Design review of an antibody Fv against a bacterial Imm52 domain protein

The starting design was an antibody Fv that sat with both chains on a bacterial immunity protein 52 domain-containing protein. All structures and binding effects described here were computed, and none was measured.

Target sequence: MGPWSAVAKLLSEAVKIWRPLVATVDTQKYVRVFPDRPAVGWMIYLPTILTEHHVPEAHALIGVADEGNQQMGTIVVSVTDGAFSGTDPEHVRSANAIEVRLVDQDLLPRYIDL

Starting design: VH: EVQLVESGGGLVQPGGSLRLSCAASEFTVGDSSMSWVRQAPGKGLEWVSVIRRLSRTLYADSVKGRFTISRDNSKNTLYLQMNSLRAEDTGVYYCARERPLRLDYWGQGTLVTVSS VL: DIQMTQSPSSLSASVGDRVTITCQASQDIGSSVNWYQQKPGKAPKLLIFDASRLQTGVPSRFSASGSGTDFTFTISSLQPEDIATYYCHQRYNYSETFGQGTRLEIK

Computed backbone of the complex, before any changes:
């Protein structure tokens, strides 16, 4: 178990409580692709049931279910080799590839739509 | 309220061409994925094509190479160019907004009949 | 391609009845199923997405459940305006498919 799985568990618990439209774990700033939307960063929760076919660039996908085992959404993890670093070009490339994939499928909301 | 209005259907001979239009209101077609779904007379729904928000296009195998989906954001209109039409392409063609992973608004459809 | 098989293909029921329609996927698709209603002569309308979530404005008598390969759609108390054909729809991957439809009639 790495630090990403502990953080994903914490995010999952927060999501079950607050039931947000989107939630992110932002650990460092980096240049993202679409400035009008939340950045993917290390992890992003979306209230949509996502599979590796929807987001093949994700390093992990974590389903979030409520107490009744009803699926609420998905946590998309950009990197699993350590904490996300905004100065690591491979980490930024992964986060941005996921961002583009999500926008292409209308999965990443604009700030104005939240 | 979101509205989608298809037009351009009609009678065409096999091998012919037809261009369908779908005019949108209350949203910008470039801000969403847009799909075409067809329904042969008395039959079920068949997905035809999608143009995604970043303009990537995908097609059902049955129409690949013959149909082209496109949009014109200045006219807020989605198009389906249908070439080399066959009798099995006969049906009602619906445009729909796909947002996300579901078809949340549909037009009323336009009838295409491919017959000698 | 993921095939979606609906049962039954048609059914008749009385006002007030509980109606159940099933849909089976040819492979595990998680919860990636939507349900649509198409009234005679009209365009389809989205009722339920992500296997169980009700679209805004859809009456609470409509519900659905399932995951994996087996999905169920239920009308708890049938109303006259529910005469329609109902379709399941998978959006597990880029290859979208619908079930063949279930025609629902009032006795």
């Amino acid at each position: 178990m790495g630090p990403w799985s502990a953080v994903a568990k914490l995010l999952s618990e927060a999501v079950k409580i607050w039931r947000p439209l989107v939630a992110t774990v932002d650990t460092q700033k980096y240049v993202r692709v679409f400035p009008d939307r939340p950045a993917v960063g290390w992890m992003i929760y979306l209230p949509t049931i996502l599979t590796e076919h929807h987001v093949p660039e994700a390093h992990a996908l974590i389903g979030v279910a409520d107490e009744g085992n009803q699926q609420m959404g998905t946590i998309v993890v950009s990197v699993t080799d350590g904490a996300f670093s905004g100065t690591d070009p491979e980490h930024v490339r992964s986060a941005n590839a996921i961002e583009v994939r999500l926008v292409d499928q209308d999965l990443l909301p604009r700030y104005i739509d939240l | 309220e979101v509205q989608l209005v298809e037009s351009g259907g009609g009678l065409v001979q096999p091998g012919g061409s037809l261009r369908l239009s779908c005019a949108a209101s209350e949203f910008t077609v470039g801000d969403s994925s847009m799909s075409w779904v067809r329904q042969a007379p008395g039959k079920g729904l068949e997905w035809v094509s999608v143009i995604r928000r970043l303009s990537r296009t995908l097609y059902a195998d049955s129409v690949k190479g013959r149909f082209t989906i496109s949009r014109d954001n200045s006219k807020n209109t989605l198009y389906l160019q249908m070439n080399s039409l066959r009798a099995e392409d006969t049906g009602v063609y619906y445009c729909a907004r796909e947002r996300p992973l579901r078809l949340d608004y549909w037009g009323q459809g336009t009838l295409v009949t491919v017959s000698s | 391609d993921i095939q979606m098989t609906q049962s039954p293909s048609s059914l008749s029921a009385s006002v007030g009845d509980r109606v159940t329609i099933t849909c089976q996927a040819s492979q595990d698709i998680g919860s990636s199923v939507n349900w649509y209603q198409q009234k005679p002569g009209k365009a389809p309308k989205l009722l339920i997405f992500d296997a169980s979530r009700l679209q805004t404005g859809v009456p609470s008598r409509f519900s659905a459940s399932g995951s994996g390969t087996d999905f169920t759609f239920t009308i708890s108390s049938l109303q006259p305006e529910d005469i329609a054909t109902y379709y399941c729809h998978q959006r597990y991957n880029y290859s979208e498919t619908f079930g063949q439809g279930t025609r629902l009639e009032i006795k």

Heavy and light chain residues carry the prefixes H: and L: and are numbered sequentially along each chain, not by an antibody scheme. Unprefixed residues belong to the target.

CDR-H2 lay against a helix bearing Val103, Asp104 and Gln105, while CDR-H1 reached Asp106 and Arg110. In CDR-H3, H:Pro100 and H:Leu101 rested on Leu107. The light chain covered the loop from Pro47 to His54, with CDR-L2 at its beginning and CDR-L3 at its end. Each mutant was built on and compared with the incumbent, the best design up to that point.

The H:Thr28Ser/H:Arg99Lys mutant, set against the starting design, was predicted to be a far weaker binder. H:Thr28 had made no consistent contact, and H:Arg99 in CDR-H3 had only grazed Asp106 and Asp113. Both swaps were conservative, yet the mutant could not be placed reliably on the target, and those sparse contacts did not explain why.

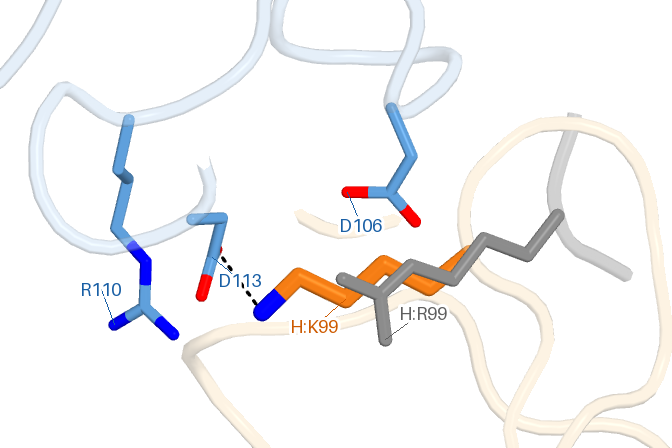
H:Arg99Lys with Asp106, Arg110 and Asp113, showing the old side chain in gray, the new one in orange and target residues in blue. The close-ups each come from a single predicted structure, whose polar contacts are dashed; the text follows the consensus of the predictions, so the two can differ.

Predicted affinity for L:Tyr94Phe fell sharply. The CDR-L3 tyrosine had leaned on Gln105, and with phenylalanine no dependable binding mode emerged. Since only a hydroxyl was removed, this position may have suited a polar group better than a bare ring.

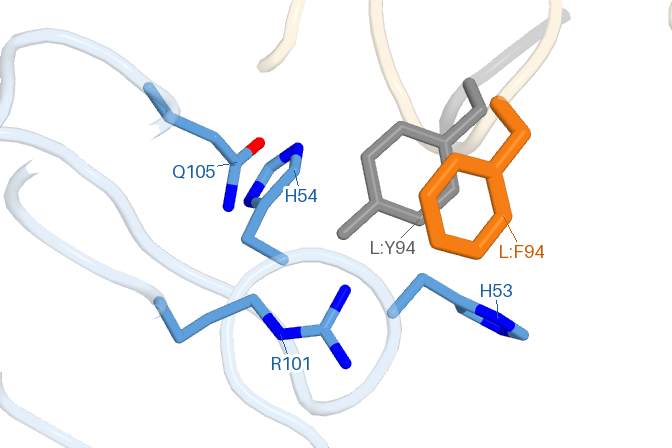
L:Tyr94Phe, laid onto the earlier design's pose, with His53, His54, Arg101 and Gln105.

Where H:Arg56Leu/H:Leu101Ile was made, modelled affinity dropped steeply. H:Arg56 in CDR-H2 had sat near the like charge of Arg101, and H:Leu101 had nestled against Thr48, His54 and Leu107. The mutant's placement was uncertain. Isoleucine branches nearer the backbone and may have fitted less well, but the two swaps could not be separated.

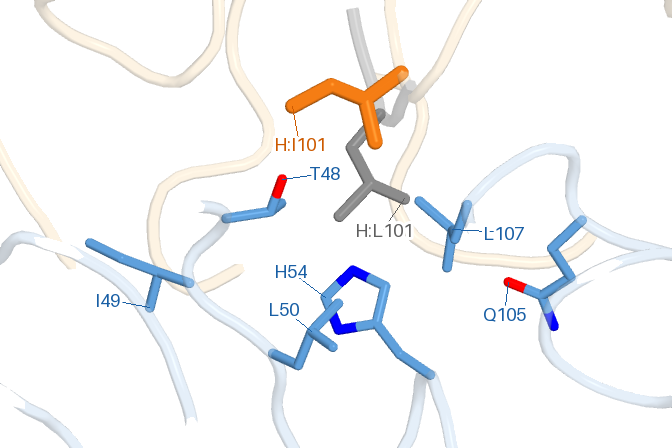
H:Leu101Ile with Thr48, Ile49, Leu50, His54, Gln105 and Leu107.

The H:Pro100Thr/L:Ser31Gly mutant was predicted to bind far more strongly than the incumbent, and replaced it. Threonine lay against Leu107 as proline had, and the CDR-L1 glycine, like the serine, only brushed Ile49 and Gln71. The contacts changed elsewhere. L:Asp50 gained hydrogen bonds to Thr48 and the Ile49 backbone, while L:Arg53 lost its bond to the Gln71 backbone and L:Tyr94 lost its packing on Gln105. Both swaps allow more backbone freedom, which may have let the loops settle, though neither could be credited alone.

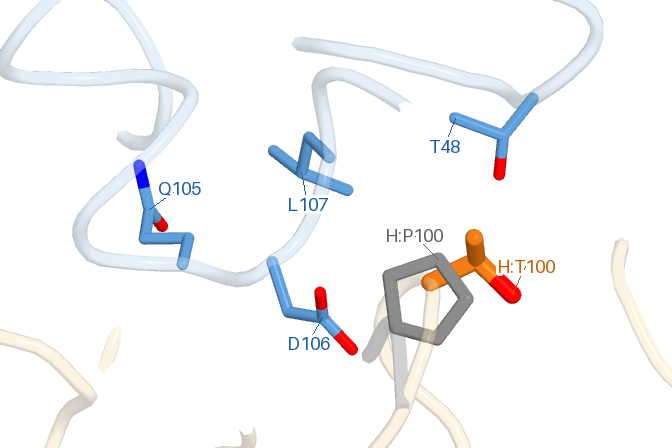
H:Pro100Thr with Thr48, Gln105, Asp106 and Leu107.

Predicted affinity for H:Leu54Thr went down. The CDR-H2 leucine had packed against Asp104 and bonded to it through its own backbone. Threonine still touched Asp104 but bonded through its side chain instead. H:Arg53 lost its packing and backbone bond with Asp104, and H:Arg52 came off Gln105, although L:Tyr94 returned to it. The smaller polar residue seemed to have loosened the whole loop's hold.

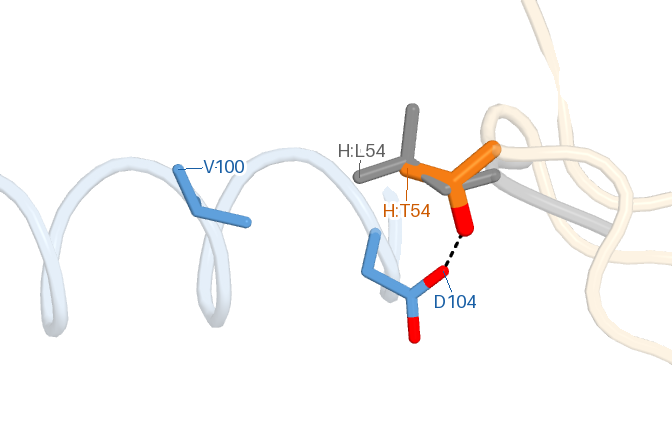
H:Leu54Thr with Val100 and Asp104.

With L:Arg53Leu, computed affinity fell a long way. This CDR-L2 arginine had donated hydrogen bonds to the backbone of Pro47 and Met72, which a leucine side chain cannot do. The Fv adopted a different pose, with the leucine against Arg93, suggesting that the arginine had helped fix its orientation.

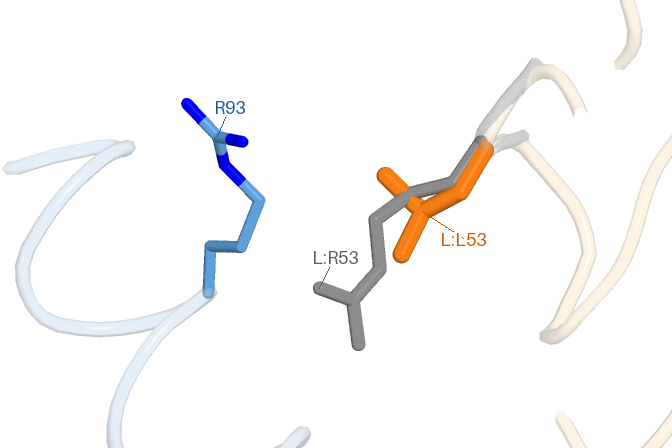
L:Arg53Leu with Arg93, the old binder laid onto the new pose.

The L:Ser32Glu mutant was a much weaker predicted binder than the incumbent. The CDR-L1 serine had only skimmed Ile49 and Thr51, and the mutant gave no trustworthy pose. A longer, charged side chain may have found neither room nor a partner beside that uncharged stretch.

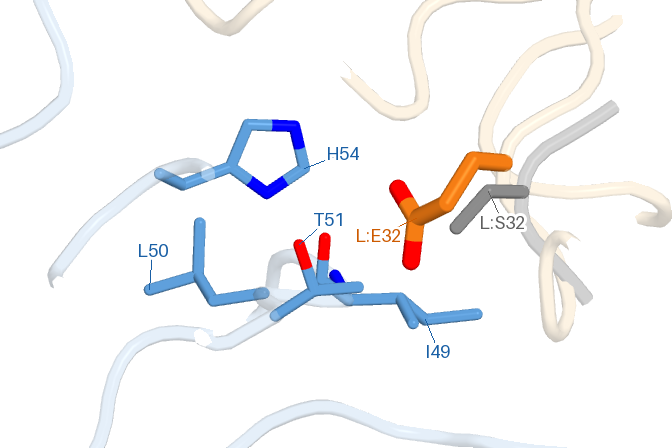
L:Ser32Glu with Ile49, Leu50, Thr51 and His54.

Predicted affinity for H:Glu98Tyr/L:Asp50Asn declined steeply. Either residue at H:98 made only glancing contact with Asp106, but the mutant lost a salt bridge that neighbouring H:Arg99 now made to that aspartate in the incumbent. In CDR-L2, asparagine kept the packing on Ile49 but traded the hydrogen bonds to Thr48 and Ile49 for one to the Pro47 backbone, which L:Arg53 released. An amide can donate hydrogen bonds where a carboxylate only accepts them, so it may have competed with the arginine.

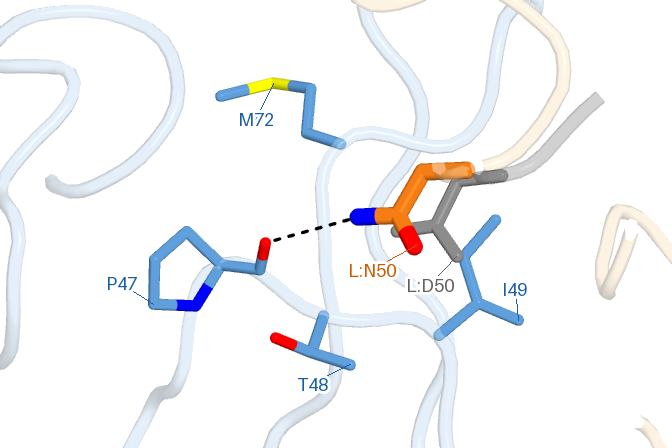
L:Asp50Asn with Pro47, Thr48, Ile49 and Met72.

Where H:Leu54Tyr/L:Asp50Asn was made, modelled affinity again fell heavily. Tyrosine kept the backbone bond and packing at Asp104 and also reached Phe34 and Val103, while H:Leu101 picked up Thr48 and L:Tyr94 picked up Gln105. Asparagine switched to Pro47 as before, and L:Arg53 lost its bonds to both Pro47 and Met72. Two similar losses cast suspicion on the shared asparagine, but it was never tested alone.

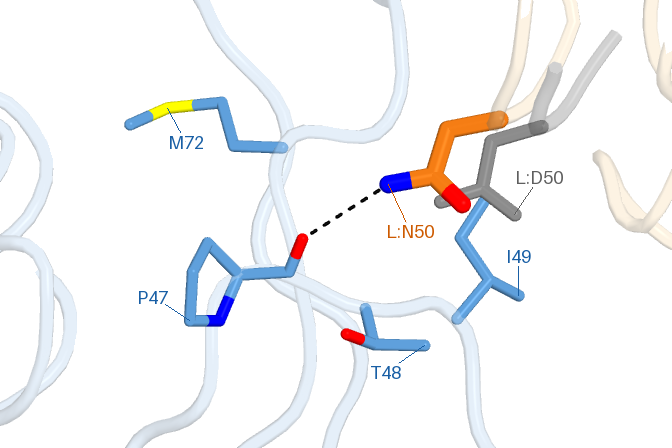
L:Asp50Asn, from the mutant also carrying H:Leu54Tyr, with Pro47, Thr48, Ile49 and Met72.

The H:Leu101Phe mutant, compared with the incumbent, was predicted to bind more weakly. The ring kept leucine's contacts with His54 and Leu107 and added Gln105, and L:Arg91 gained hydrogen bonds to Thr48 and Ile49 along with packing on the latter. These additions did not account for the loss, though leucine's shape may simply have fitted the space better.

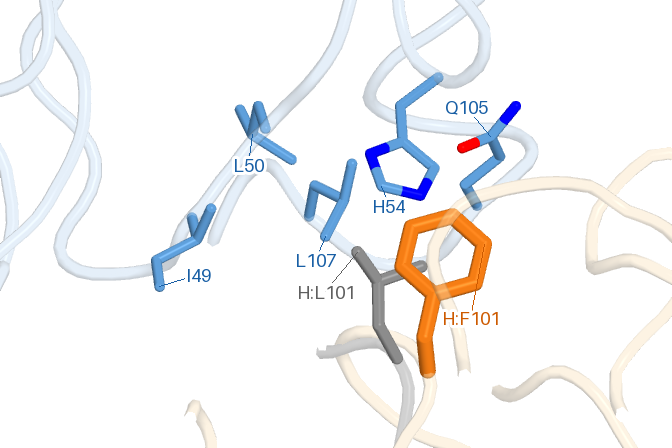
H:Leu101Phe with Ile49, Leu50, His54, Gln105 and Leu107.

Predicted affinity for L:Tyr92Asn went far down. This CDR-L3 tyrosine had lain against Thr51 and His53 while its backbone bonded to Thr51 and His54. The mutant could not be positioned with any certainty. Asparagine has the same backbone groups, so the ring was probably needed to hold them against the target loop.

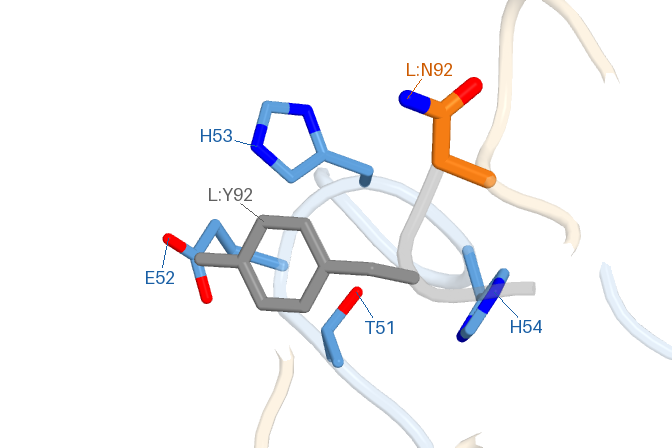
L:Tyr92Asn, laid onto the earlier design's pose, with Thr51, Glu52, His53 and His54.

With H:Arg53Trp, computed affinity dropped markedly. Tryptophan preserved the packing on Val103 and Asp104 and the backbone bond to Asp104, added Phe34, and removed a positive charge from beside Arg37. The contacts therefore offered no explanation. Arginine's charge may have been useful near the acidic Asp104 and Asp106.

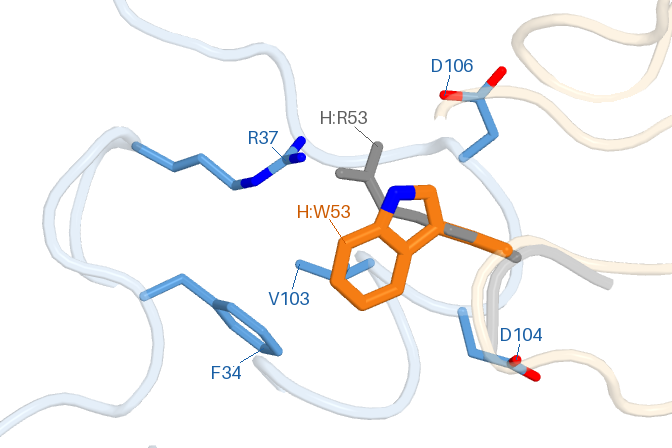
H:Arg53Trp with Phe34, Arg37, Val103, Asp104 and Asp106.

The H:Leu101Tyr mutant was expected to be a far weaker binder than the incumbent. Leucine had packed against His54 and Leu107, whereas tyrosine left the binding mode unresolved. Together with the phenylalanine result, this suggested a site that disliked aromatic bulk and tolerated an added hydroxyl even less.

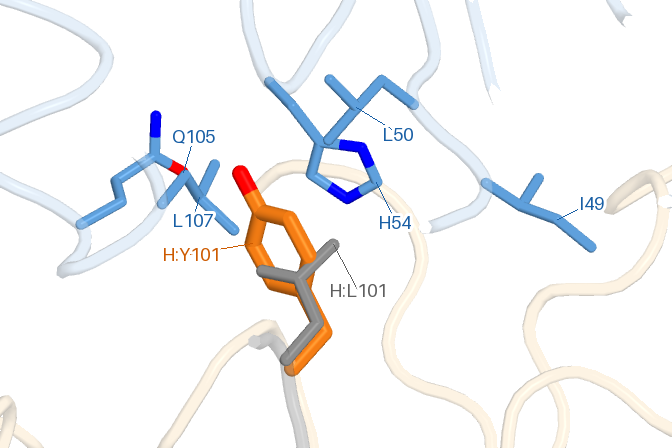
H:Leu101Tyr, laid onto the earlier design's pose, with Ile49, Leu50, His54, Gln105 and Leu107.

Predicted affinity for L:Tyr94Asp went up, and this mutant became the incumbent. The tyrosine had by then been hydrogen bonding to Arg101 and the His53 backbone. Aspartate merely grazed His53 and Gln105, and L:Asp50 lost its bond to Thr48, so direct contacts did not explain the gain. Longer-range attraction to Arg101 was one possibility, and a preference for polarity would also fit the earlier phenylalanine result.

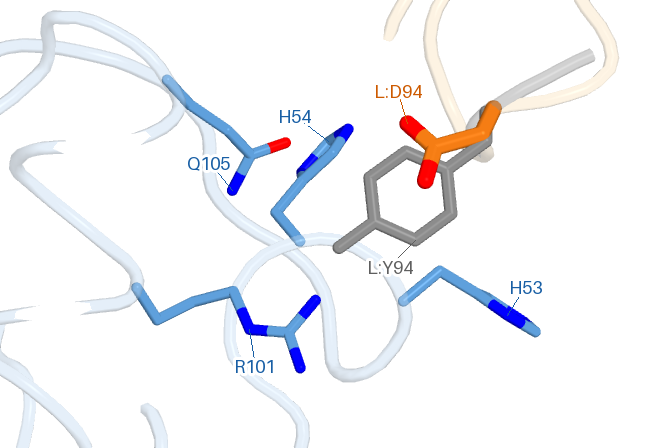
L:Tyr94Asp with His53, His54, Arg101 and Gln105.

Where H:Arg56Glu/H:Arg99His was made, modelled affinity was roughly preserved, and the incumbent stayed. Glutamate removed the repulsion from Arg101 but replaced a salt bridge to Asp104 with a like-charge approach. Histidine exchanged the packing and salt bridge at Asp106 for a hydrogen bond. Meanwhile H:Asp31 paired with Arg110 and H:Leu54 touched Phe34, so gains and losses may have cancelled.

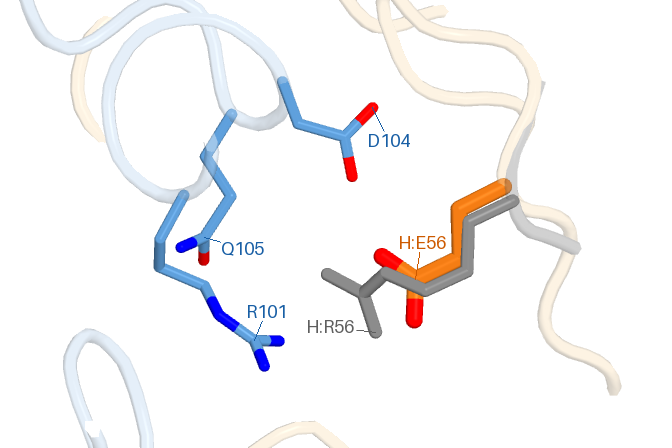
H:Arg56Glu with Arg101, Asp104 and Gln105.

The H:Ser32Tyr/L:Gly30Glu mutant was a weaker predicted binder than the incumbent. In CDR-H1, tyrosine reached Asp106 no better than serine had. In CDR-L1, glycine had made no regular contact, and glutamate only brushed Ile49, Leu50, Thr51 and Gln71. The H:Arg99 salt bridge to Asp106 and an L:Tyr92 hydrogen bond to Glu52 both disappeared, so the larger side chains seemed to have disturbed their neighbours without adding a hold of their own.

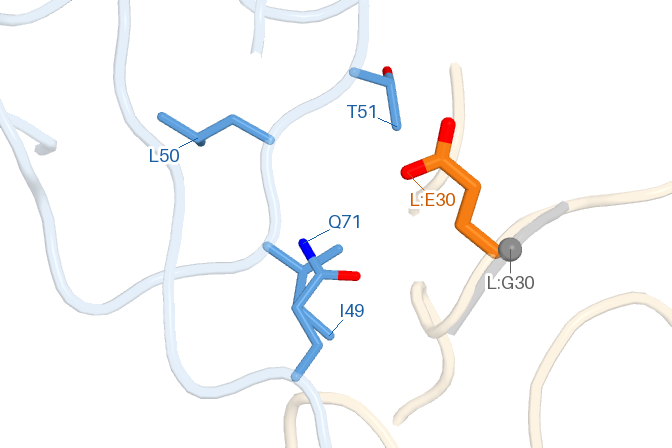
L:Gly30Glu with Ile49, Leu50, Thr51 and Gln71.

The best design overall carried H:Pro100Thr/L:Ser31Gly/L:Tyr94Asp. It was predicted to bind far better than the start, and its interface was modelled with confidence.

Final design: VH: EVQLVESGGGLVQPGGSLRLSCAASEFTVGDSSMSWVRQAPGKGLEWVSVIRRLSRTLYADSVKGRFTISRDNSKNTLYLQMNSLRAEDTGVYYCARERTLRLDYWGQGTLVTVSS VL: DIQMTQSPSSLSASVGDRVTITCQASQDIGGSVNWYQQKPGKAPKLLIFDASRLQTGVPSRFSASGSGTDFTFTISSLQPEDIATYYCHQRYNDSETFGQGTRLEIK

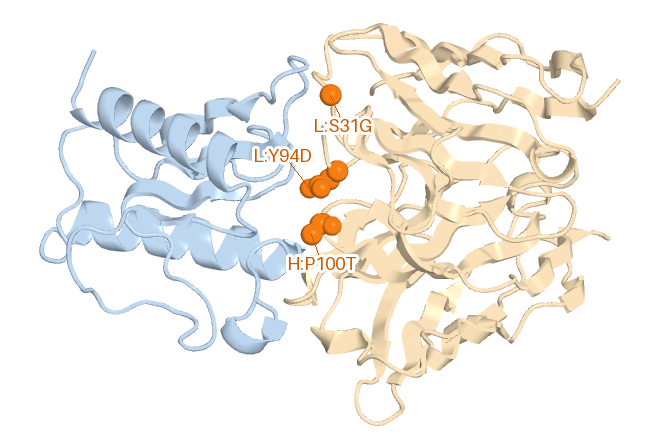
The whole final complex, with the target in pale blue, the binder in pale orange and side chains that differ from the start as orange spheres.

The predictions favored a binder that held two patches of this target. On the Pro47 to His54 loop, they favored the aromatic L:Tyr92 against Thr51 and His53, and arginine at L:53 donating to the backbone of Pro47 and Met72, probably supported by aspartate at L:50. Around Asp104 and Asp106, they favored H:Arg53 and H:Leu54 with their backbone bonds to Asp104 intact. H:Arg56 and H:Arg99 added salt bridges there, although replacing both with glutamate and histidine was tolerated. Between the patches, His54 suited a medium-sized aliphatic leucine at H:101, with H:Thr100 beside it on Leu107.

The predicted gains came from pairing H:Thr100 with L:Gly31 and from a small acidic residue at L:94. The predictions argued against aromatic rings at H:101, tryptophan at H:53, threonine at H:54, phenylalanine at L:94 and glutamate in CDR-L1 beside Ile49 and Thr51. Added contacts were a poor guide, since several mutants touched more of the target and were still predicted to bind less well.